Substitutions in a minibinder against aminodeoxychorismate synthase subunit II

The target is subunit II of bacterial aminodeoxychorismate synthase.

Target sequence: MVIIVDNYDSFTYNLVQQIGAFGEKMEVFRNDKISLDKIEKETPSHIIISPGPCTPKEAGISNDIIRYFSGKIPILGVCLGHQCIAYTYGADIIRARRLMHGKTSMIIHDGKTIYKGLSNPFMATRYHSLIVKEDSLPDCFEITARADNDEIMGIRHKVHLLEGVQFHPESFLTEEGPKLLKNFLML

Starting binder sequence: DKKLQRLFKKQYRLLKKHVKNIKDKEDRAHIEYLLKKYEKNGDKATLEQLVEFFEITADEMTEVLDDEKTKKKIESLAKQIVEEYEKIKAQ

Structure prediction before any mutation:
């Protein structure tokens, strides 16, 4: 059973639809409608932290979930969720050089874990005004993917099953997205 | 849903008709690639994915197309698609 933490994203339903298409049972909770105790009692196999319109500071319980469940349950952060992962570990979240409001980019990646078997590069959709500041990323993370303009598009904790992607695997134009999400659910 | 599907078809036809008028070769190839993805997989996409596709493709095309009259038509249809989708969501 997969828990999706919804950060009030307009398109969280695309993510839900994609996970449901794999036949996985899931529960979706808004970031202000769930507790750590509730999640622990549900014993989920995976946690996904959704995109959202705010900064990590306004992401409700998302940061606490990352702190508490890192190393216990596989976590994938998408867009805002990716930023929350980095932020929770002390990285700076800064304005991107270029606003990405519904744009596509080619993503170059390391071919491991969630990226196993994906085309390299692949096209993905981006919806963000914020990015992780590269020189602020703690040493416990490795950079796993970049856009062709060298911006960070993915991170992975070196020890925990904890990964973030800045792009949107749930988007129609992210053709490798279903495989990426399925790879995550296999972890 | 029938009205929204007709709007998708209308927007697709408008984008397809005018993609050749994009002056920059790389911009033109990029928009053509997006349209090809719709042609190949659009019948398998969810309603929300198609709304997203047309928002992205319309926005990217209007950034690179020089024809202001056509840009306004593309933008108008993009707005109608979002408006119709929001009505369906509210039901």
């Amino acid at each position: 059973m997969v828990i999706i933490v919804d950060n009030y994203d307009s398109f969280t339903y695309n993510l839900v639809q994609q996970i449901g298409a794999f036949g996985e049972k899931m529960e979706v909770f808004r970031n202000d409608k769930i507790s750590l105790d509730k999640i622990e009692k549900e014993t989920p196999s995976h946690i996904i932290i959704s995109p959202g319109p705010c900064t990590p500071k306004e992401a409700g319980i998302s940061n606490d979930i990352i702190r508490y469940f890192s190393g216990k349950i596989p976590i994938l952060g998408v867009c805002l969720g990716h930023q929350c992962i980095a932020y929770t570990y002390g990285a700076d979240i800064i304005r991107a050089r270029r606003l990405m409001h519904g744009k596509t980019s080619m993503i170059i990646h390391d071919g491991k874990t969630i990226y196993k078997g994906l085309s390299n590069p692949f096209m993905a959709t981006r919806y963000h005004s914020l990015i992780v500041k590269e020189d602020s990323l703690p040493d416990c993370f490795e950079i796993t993917a970049r856009a062709d303009n060298d911006e960070i598009m993915g991170i992975r904790h070196k020890v925990h099953l904890l990964e973030g992607v800045q792009f949107h695997p749930e988007s129609f134009l992210t053709e490798e997205g279903p495989k990426l999400l399925k790879n995550f659910l296999m972890l | 849903d029938k009205k929204l599907q007709r709007l998708f078809k209308k927007q697709y036809r408008l984008l397809k008709k005018h993609v050749k008028n994009i002056k920059d070769k790389e911009d033109r190839a990029h928009i053509e690639y997006l349209l090809k993805k719709y042609e190949k997989n659009g019948d398998k996409a969810t309603l929300e994915q198609l709304v997203e596709f047309f928002e992205i493709t319309a926005d990217e095309m209007t950034e690179v197309l020089d024809d202001e009259k056509t840009k306004k038509k593309i933008e108008s249809l993009a707005k109608q698609i979002v408006e119709e989708y929001e009505k369906i969501k509210a039901q």

All structures and binding effects below, however plausible, are computed rather than measured.

Mutant 1. Think of K37R+A45I+E52R as neutral for predicted binding. Binder Arg37, in helix 2, keeps the lysine's salt bridge to target Glu175 and adds a hydrogen bond to the backbone of target Phe172. Loop residue Ile45 touches that phenylalanine, as the alanine does. In helix 3, binder Glu52 hydrogen-bonds to target Tyr127, Ser171 and the Phe172 backbone, whereas Arg52 only grazes Tyr127. Gains and losses may cancel, and the starting design remains the current lead.

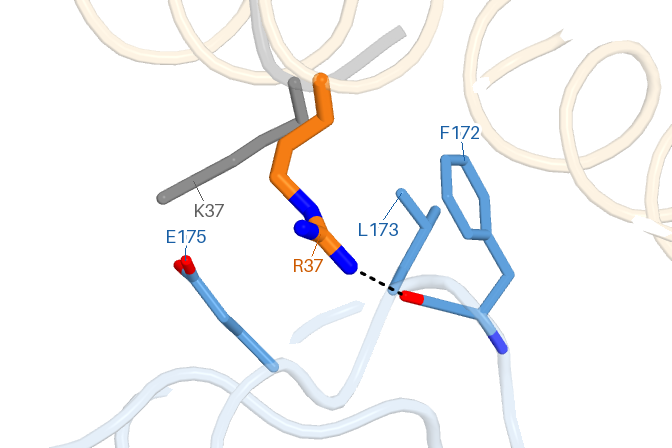
K37R beside target Phe172, Leu173 and Glu175, with the old side chain gray, the new one orange and target residues blue. Here and below, any dashes link polar atoms that lie close in one sampled model; the text counts only contacts that most of the models share.

Mutant 2. E52T+E60K+E63W is predicted to bind more loosely than the current lead. The three helix 3 glutamates normally make polar contacts: Glu52 with target Tyr127 and Ser171, Glu60 with target Thr104, and Glu63 with target Lys103. The mutant cannot be placed reliably, so its contacts are unknown. Removing acids and adding a positive charge near Lys103 is a plausible cost.

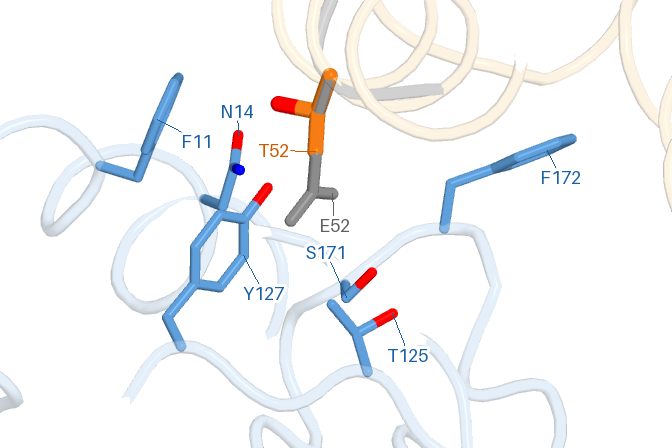
E52T laid onto the earlier design's pose, near target Tyr127, Ser171 and Phe172.

Mutant 3. My read on K37R+Q49F+E60N is a loss in predicted affinity. In the current lead, binder Lys37 pairs with target Glu175, Gln49 lies against target Phe172, and Glu60 hydrogen-bonds to target Thor104. No dependable bound structure emerges. Like mutant 2, this one lacks Glu60, which suggests that the acid matters without isolating its effect.

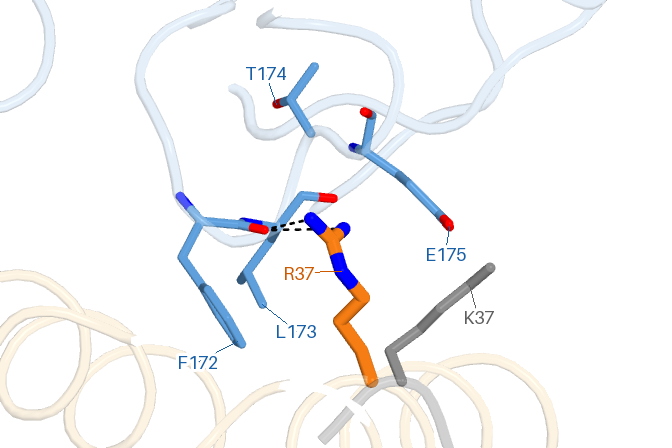
K37R with target Phe172, Leu173, Thr174 and Glu175.

Mutant 4. Predicted affinity for Q49N is essentially unaltered. The shorter amide in helix 3 still rests on target Phe172 and adds a hydrogen bond to target Asn14, while binder Glu52 loses its bond to target Tyr127. One polar contact seems to offset the other, and the current lead stays.

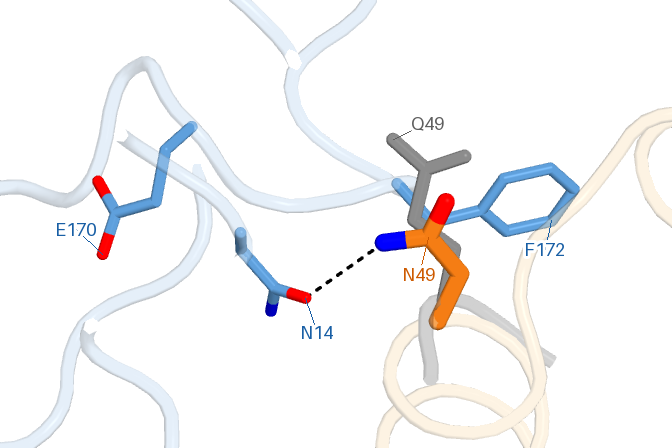
Q49N near target Asn14, Glu170 and Phe172.

Mutant 5. For E26K, the computed verdict is neutral. Neither glutamate nor lysine at this helix 2 position holds a lasting contact with the target, which probably explains why a charge reversal is tolerated. The current lead is unchanged.

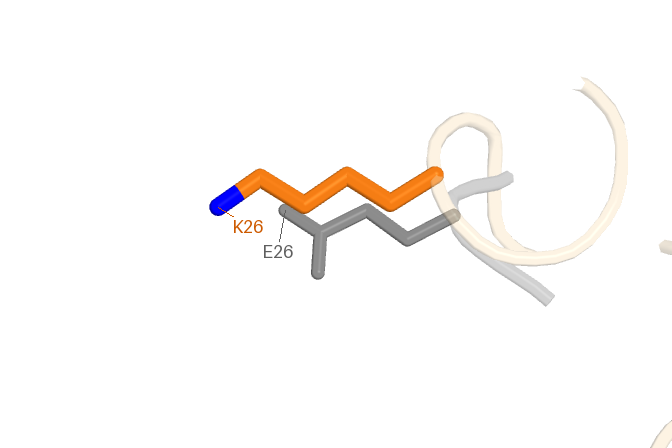
E26K, with no target residue close enough to draw.

Mutant 6. Modelling places Y33M level with the current lead. Methionine in helix 2 takes over the tyrosine's packing against target Met123, suggesting that this contact does not need a ring. Binder Lys37 also reaches Met123, while binder Glu52 loses its hydrogen bond to target Tyr127. The substitution is not kept.

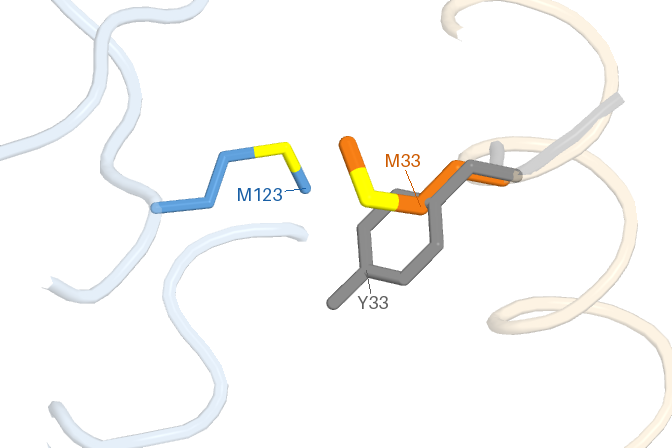
Y33M beside target Met123.

Mutant 7. Think of K37I as a large upgrade to predicted binding. Binder Lys37 lies against target Leu173 and Glu175, forming a salt bridge with the latter. Ile37 gives up the bridge but touches both residues and adds target Phe172; binder Ile56 loses contact with target Thr125. A branched hydrocarbon probably suits this largely nonpolar patch because it covers the surface without pulling a charged group out of water. This mutant becomes the current lead.

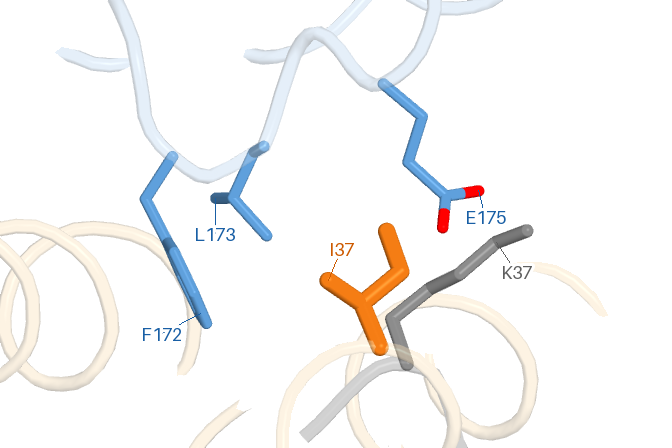
K37I with target Phe172, Leu173 and Glu175.

Mutant 8. Y33V+N41H+T70V is predicted to bind more tightly than the current lead. Binder Val33 stays on target Met123 but lacks the hydrogen bond that Tyr33 makes to target Glu175 in the current lead. Binder His41, also in helix 2, now bonds to Glu175 and retains the asparagine's contact with target Phe172. Position 70, in helix 4, makes no lasting contact either way. Elsewhere, binder Leu34 reaches target Thr104 and Ile37 reaches Met123, while binder Glu52 loses its packing on target Ser171 and its bond to the Phe172 backbone. Closer engagement of helix 2 may explain the gain, though no substitution is isolated. All three carry forward.

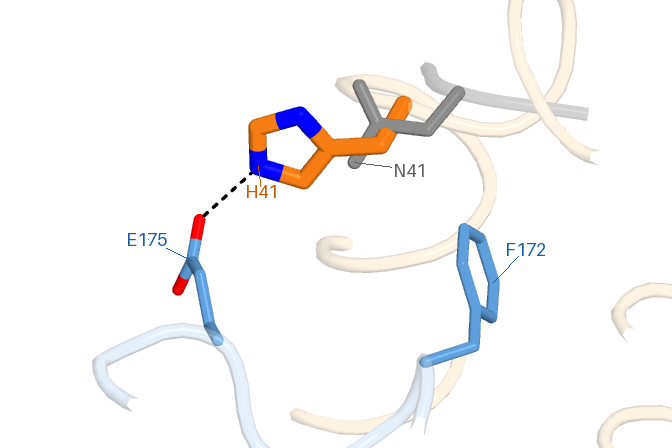
N41H beside target Phe172 and Glu175.

Mutant 9. I read L34E+A45L+Q49M as a large loss in predicted affinity. Binder Leu34, in helix 2, sits among target Thr104, Met123 and Leu173, where a carboxylate would probably be costly to bury. Binder Ala45 and Gln49 both touch target Phe172, so their replacements may also disturb the fit. With no reliable placement of the mutant, these remain inferences.

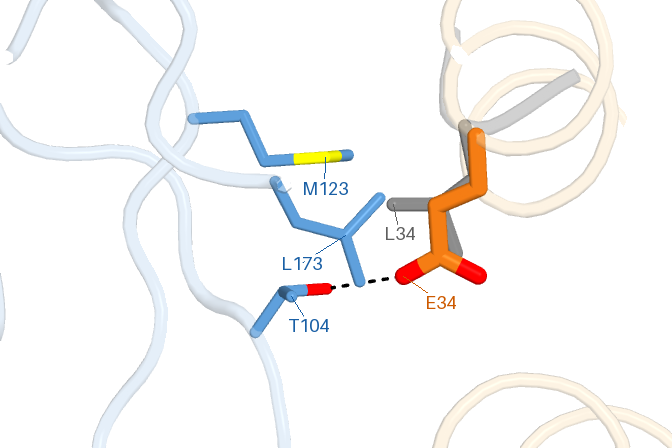
L34E among target Thr104, Met123 and Leu173.

Mutant 10. Predicted affinity for I37V+F53I+E60R is severely compromised. In the current lead, binder Ile37 and Phe53 both contact target Phe172, with Phe53 also covering target Leu173 from helix 3. The mutant has no trustworthy bound structure. Smaller side chains could leave that patch underfilled, while binder Arg60 replaces a hydrogen-bonding acid with a positive charge beside target Lys103.

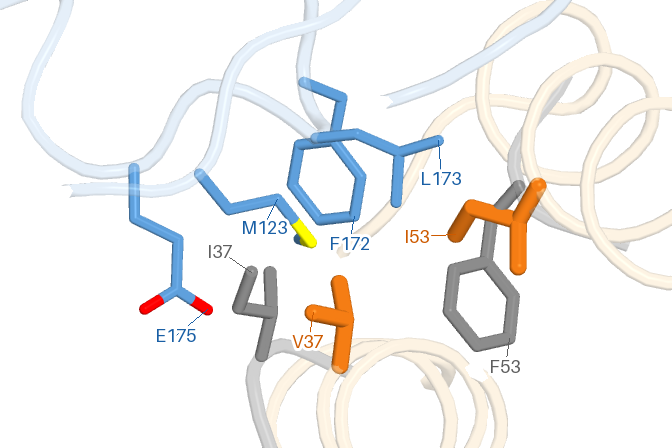
I37V+F53I with target Met123, Phe172, Leu173 and Glu175.

Mutant 11. The computed verdict on E55D is neutral. Shortening this helix 3 acid preserves its charge, and neither form steadily contacts the target, so the interface probably changes little. The current lead stands.

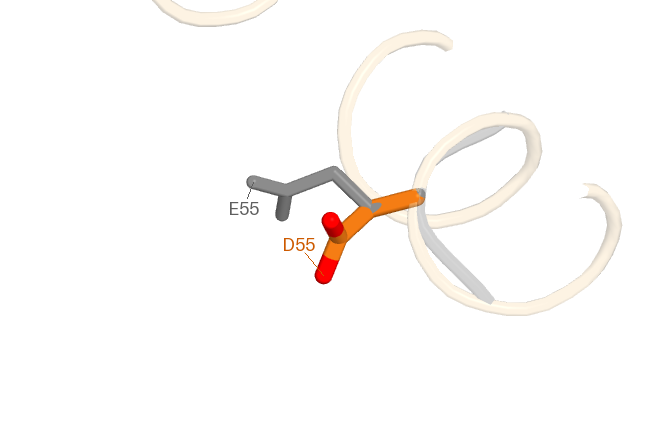
E55D, with no target residue near enough to appear.

Mutant 12. Modelling places Q49N, now on the updated binder, level with the current lead. Both amides lie against target Phe172, and the hydrogen bond to target Asn14 seen in mutant 4 does not appear. Either length seems adequate, and the current lead is retained.

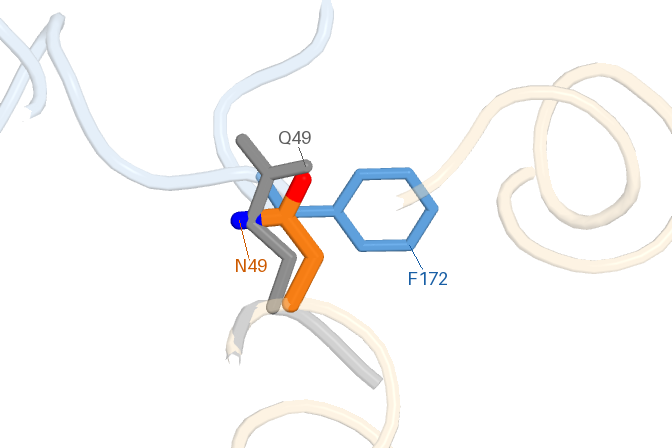
Q49N beside target Phe172.

Mutant 13. Think of L34Y+E52D+E63K as a steep downgrade to predicted binding. Binder Tyr34 keeps the leucine's contacts and hydrogen-bonds to target Thr104. However, binder His30 loses its packing on Thr104, and both His30 and Ile37 lose target Met123, perhaps crowded by the ring. Binder Asp52 only brushes target Phe11 and Tyr127, apparently too short for the glutamate's bonds to Tyr127 and Ser171. Binder Lys63 replaces a salt bridge to target Lys103 with a like charge close by. Any of the three could contribute.

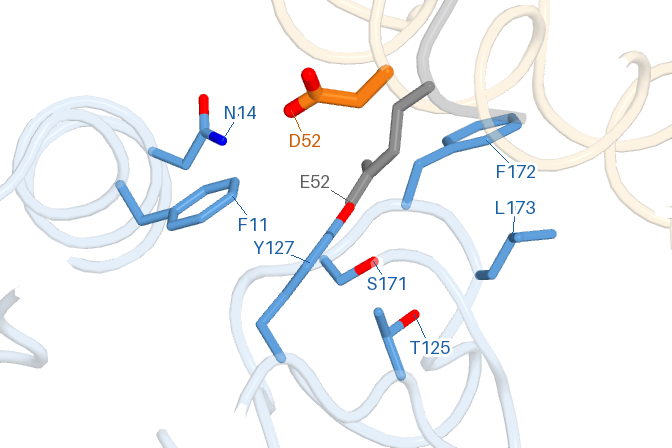
E52D with nearby target residues, including Phe11, Tyr127 and Ser171.

Mutant 14. I37E+D59A+E63S is predicted to bind far more loosely than the current lead. It removes both acids, binder Asp59 and Glu63, that form salt bridges from helix 3 to target Lys103. It also puts a negative charge where binder Ile37 meets target Met123, Phe172 and the acidic Glu175. Both changes look unfavorable, but the modelled complex is too uncertain to show new contacts.

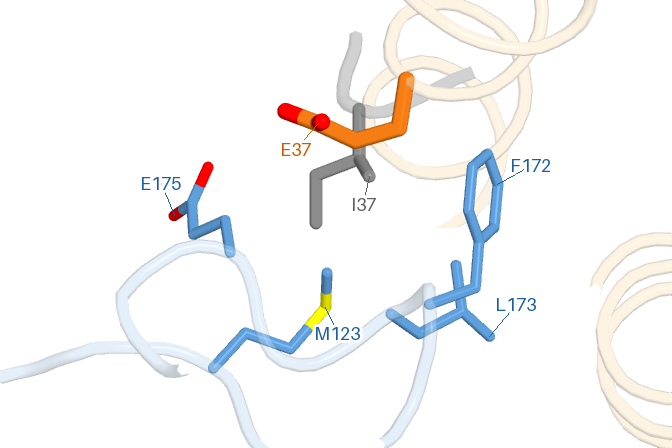
I37E among target Met123, Phe172, Leu173 and Glu175.

Mutant 15. My read on E26K+L34A+Q49N is a gain in predicted affinity. Binder Lys26 makes no lasting contact, and Asn49 stays on target Phe172. Binder Ala34 retains target Met123 but gives up Thr104 and Leu173, while binder His30 gains target Ser105. The neutral results for E26K and Q49N point toward L34A, although it is never tested alone. A smaller side chain may let helix 2 settle differently, but the contacts do not clearly explain the gain. All three carry forward.

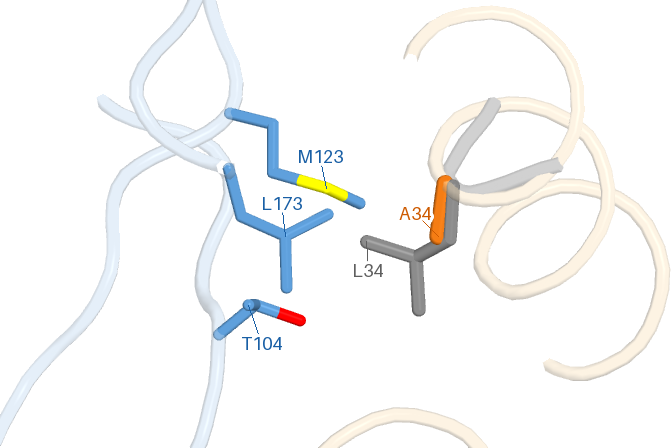
L34A near target Thr104, Met123 and Leu173.

Mutant 15 is the best design overall, carrying E26K+Y33V+L34A+K37I+N41H+Q49N+T70V. It is predicted to bind far better than the starting design, with a confidently modelled interface.

Final binder sequence: DKKLQRLFKKQYRLLKKHVKNIKDKKDRAHIEVALKIYEKHGDKATLENLVEFFEITADEMTEVLDDEKVKKKIESLAKQIVEEYEKIKAQ

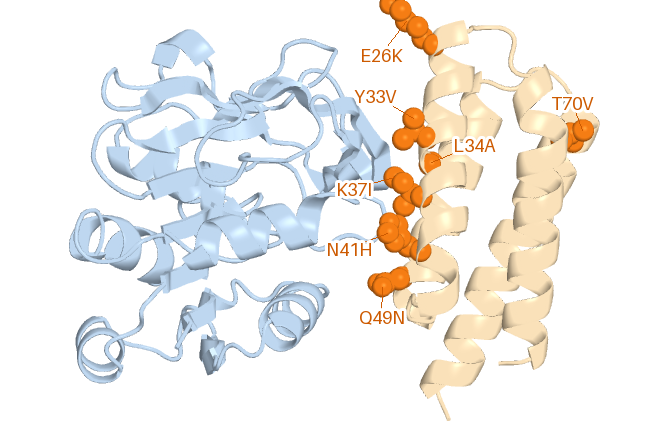
The final complex, with the target pale blue, the binder pale orange and side chains that differ from the start as orange spheres.

The predictions favor a binder that covers target Met123, Phe172 and Leu173 with nonpolar side chains. Isoleucine at binder position 37 has the clearest support, as the only substitution to give a gain alone. Phe53 shares that patch, and compact Val33 and Ala34 suffice against Met123. At its edge, binder His41 hydrogen-bonds to target Glu175 and Lys40 forms a salt bridge with it, while position 49 accepts either amide.

The favored design also keeps its polar contacts. Binder His30 and Glu60 bond to target Thr104, and binder Glu52 reaches target Tyr127 and Ser171, although mutant 1 suggests its loss can be offset. Binder Asp59 and Glu63 pair with target Lys103, and Glu63 also pairs with target Arg98.

On the weaker evidence of combined substitutions, the predictions disfavor acids at binder positions 34 and 37, a bulky ring at 34, shrinking 37 and 53 together, and removing or reversing the negative charges facing target Lys103. Single substitutions away from the interface, at binder positions 26 and 55, make little predicted difference.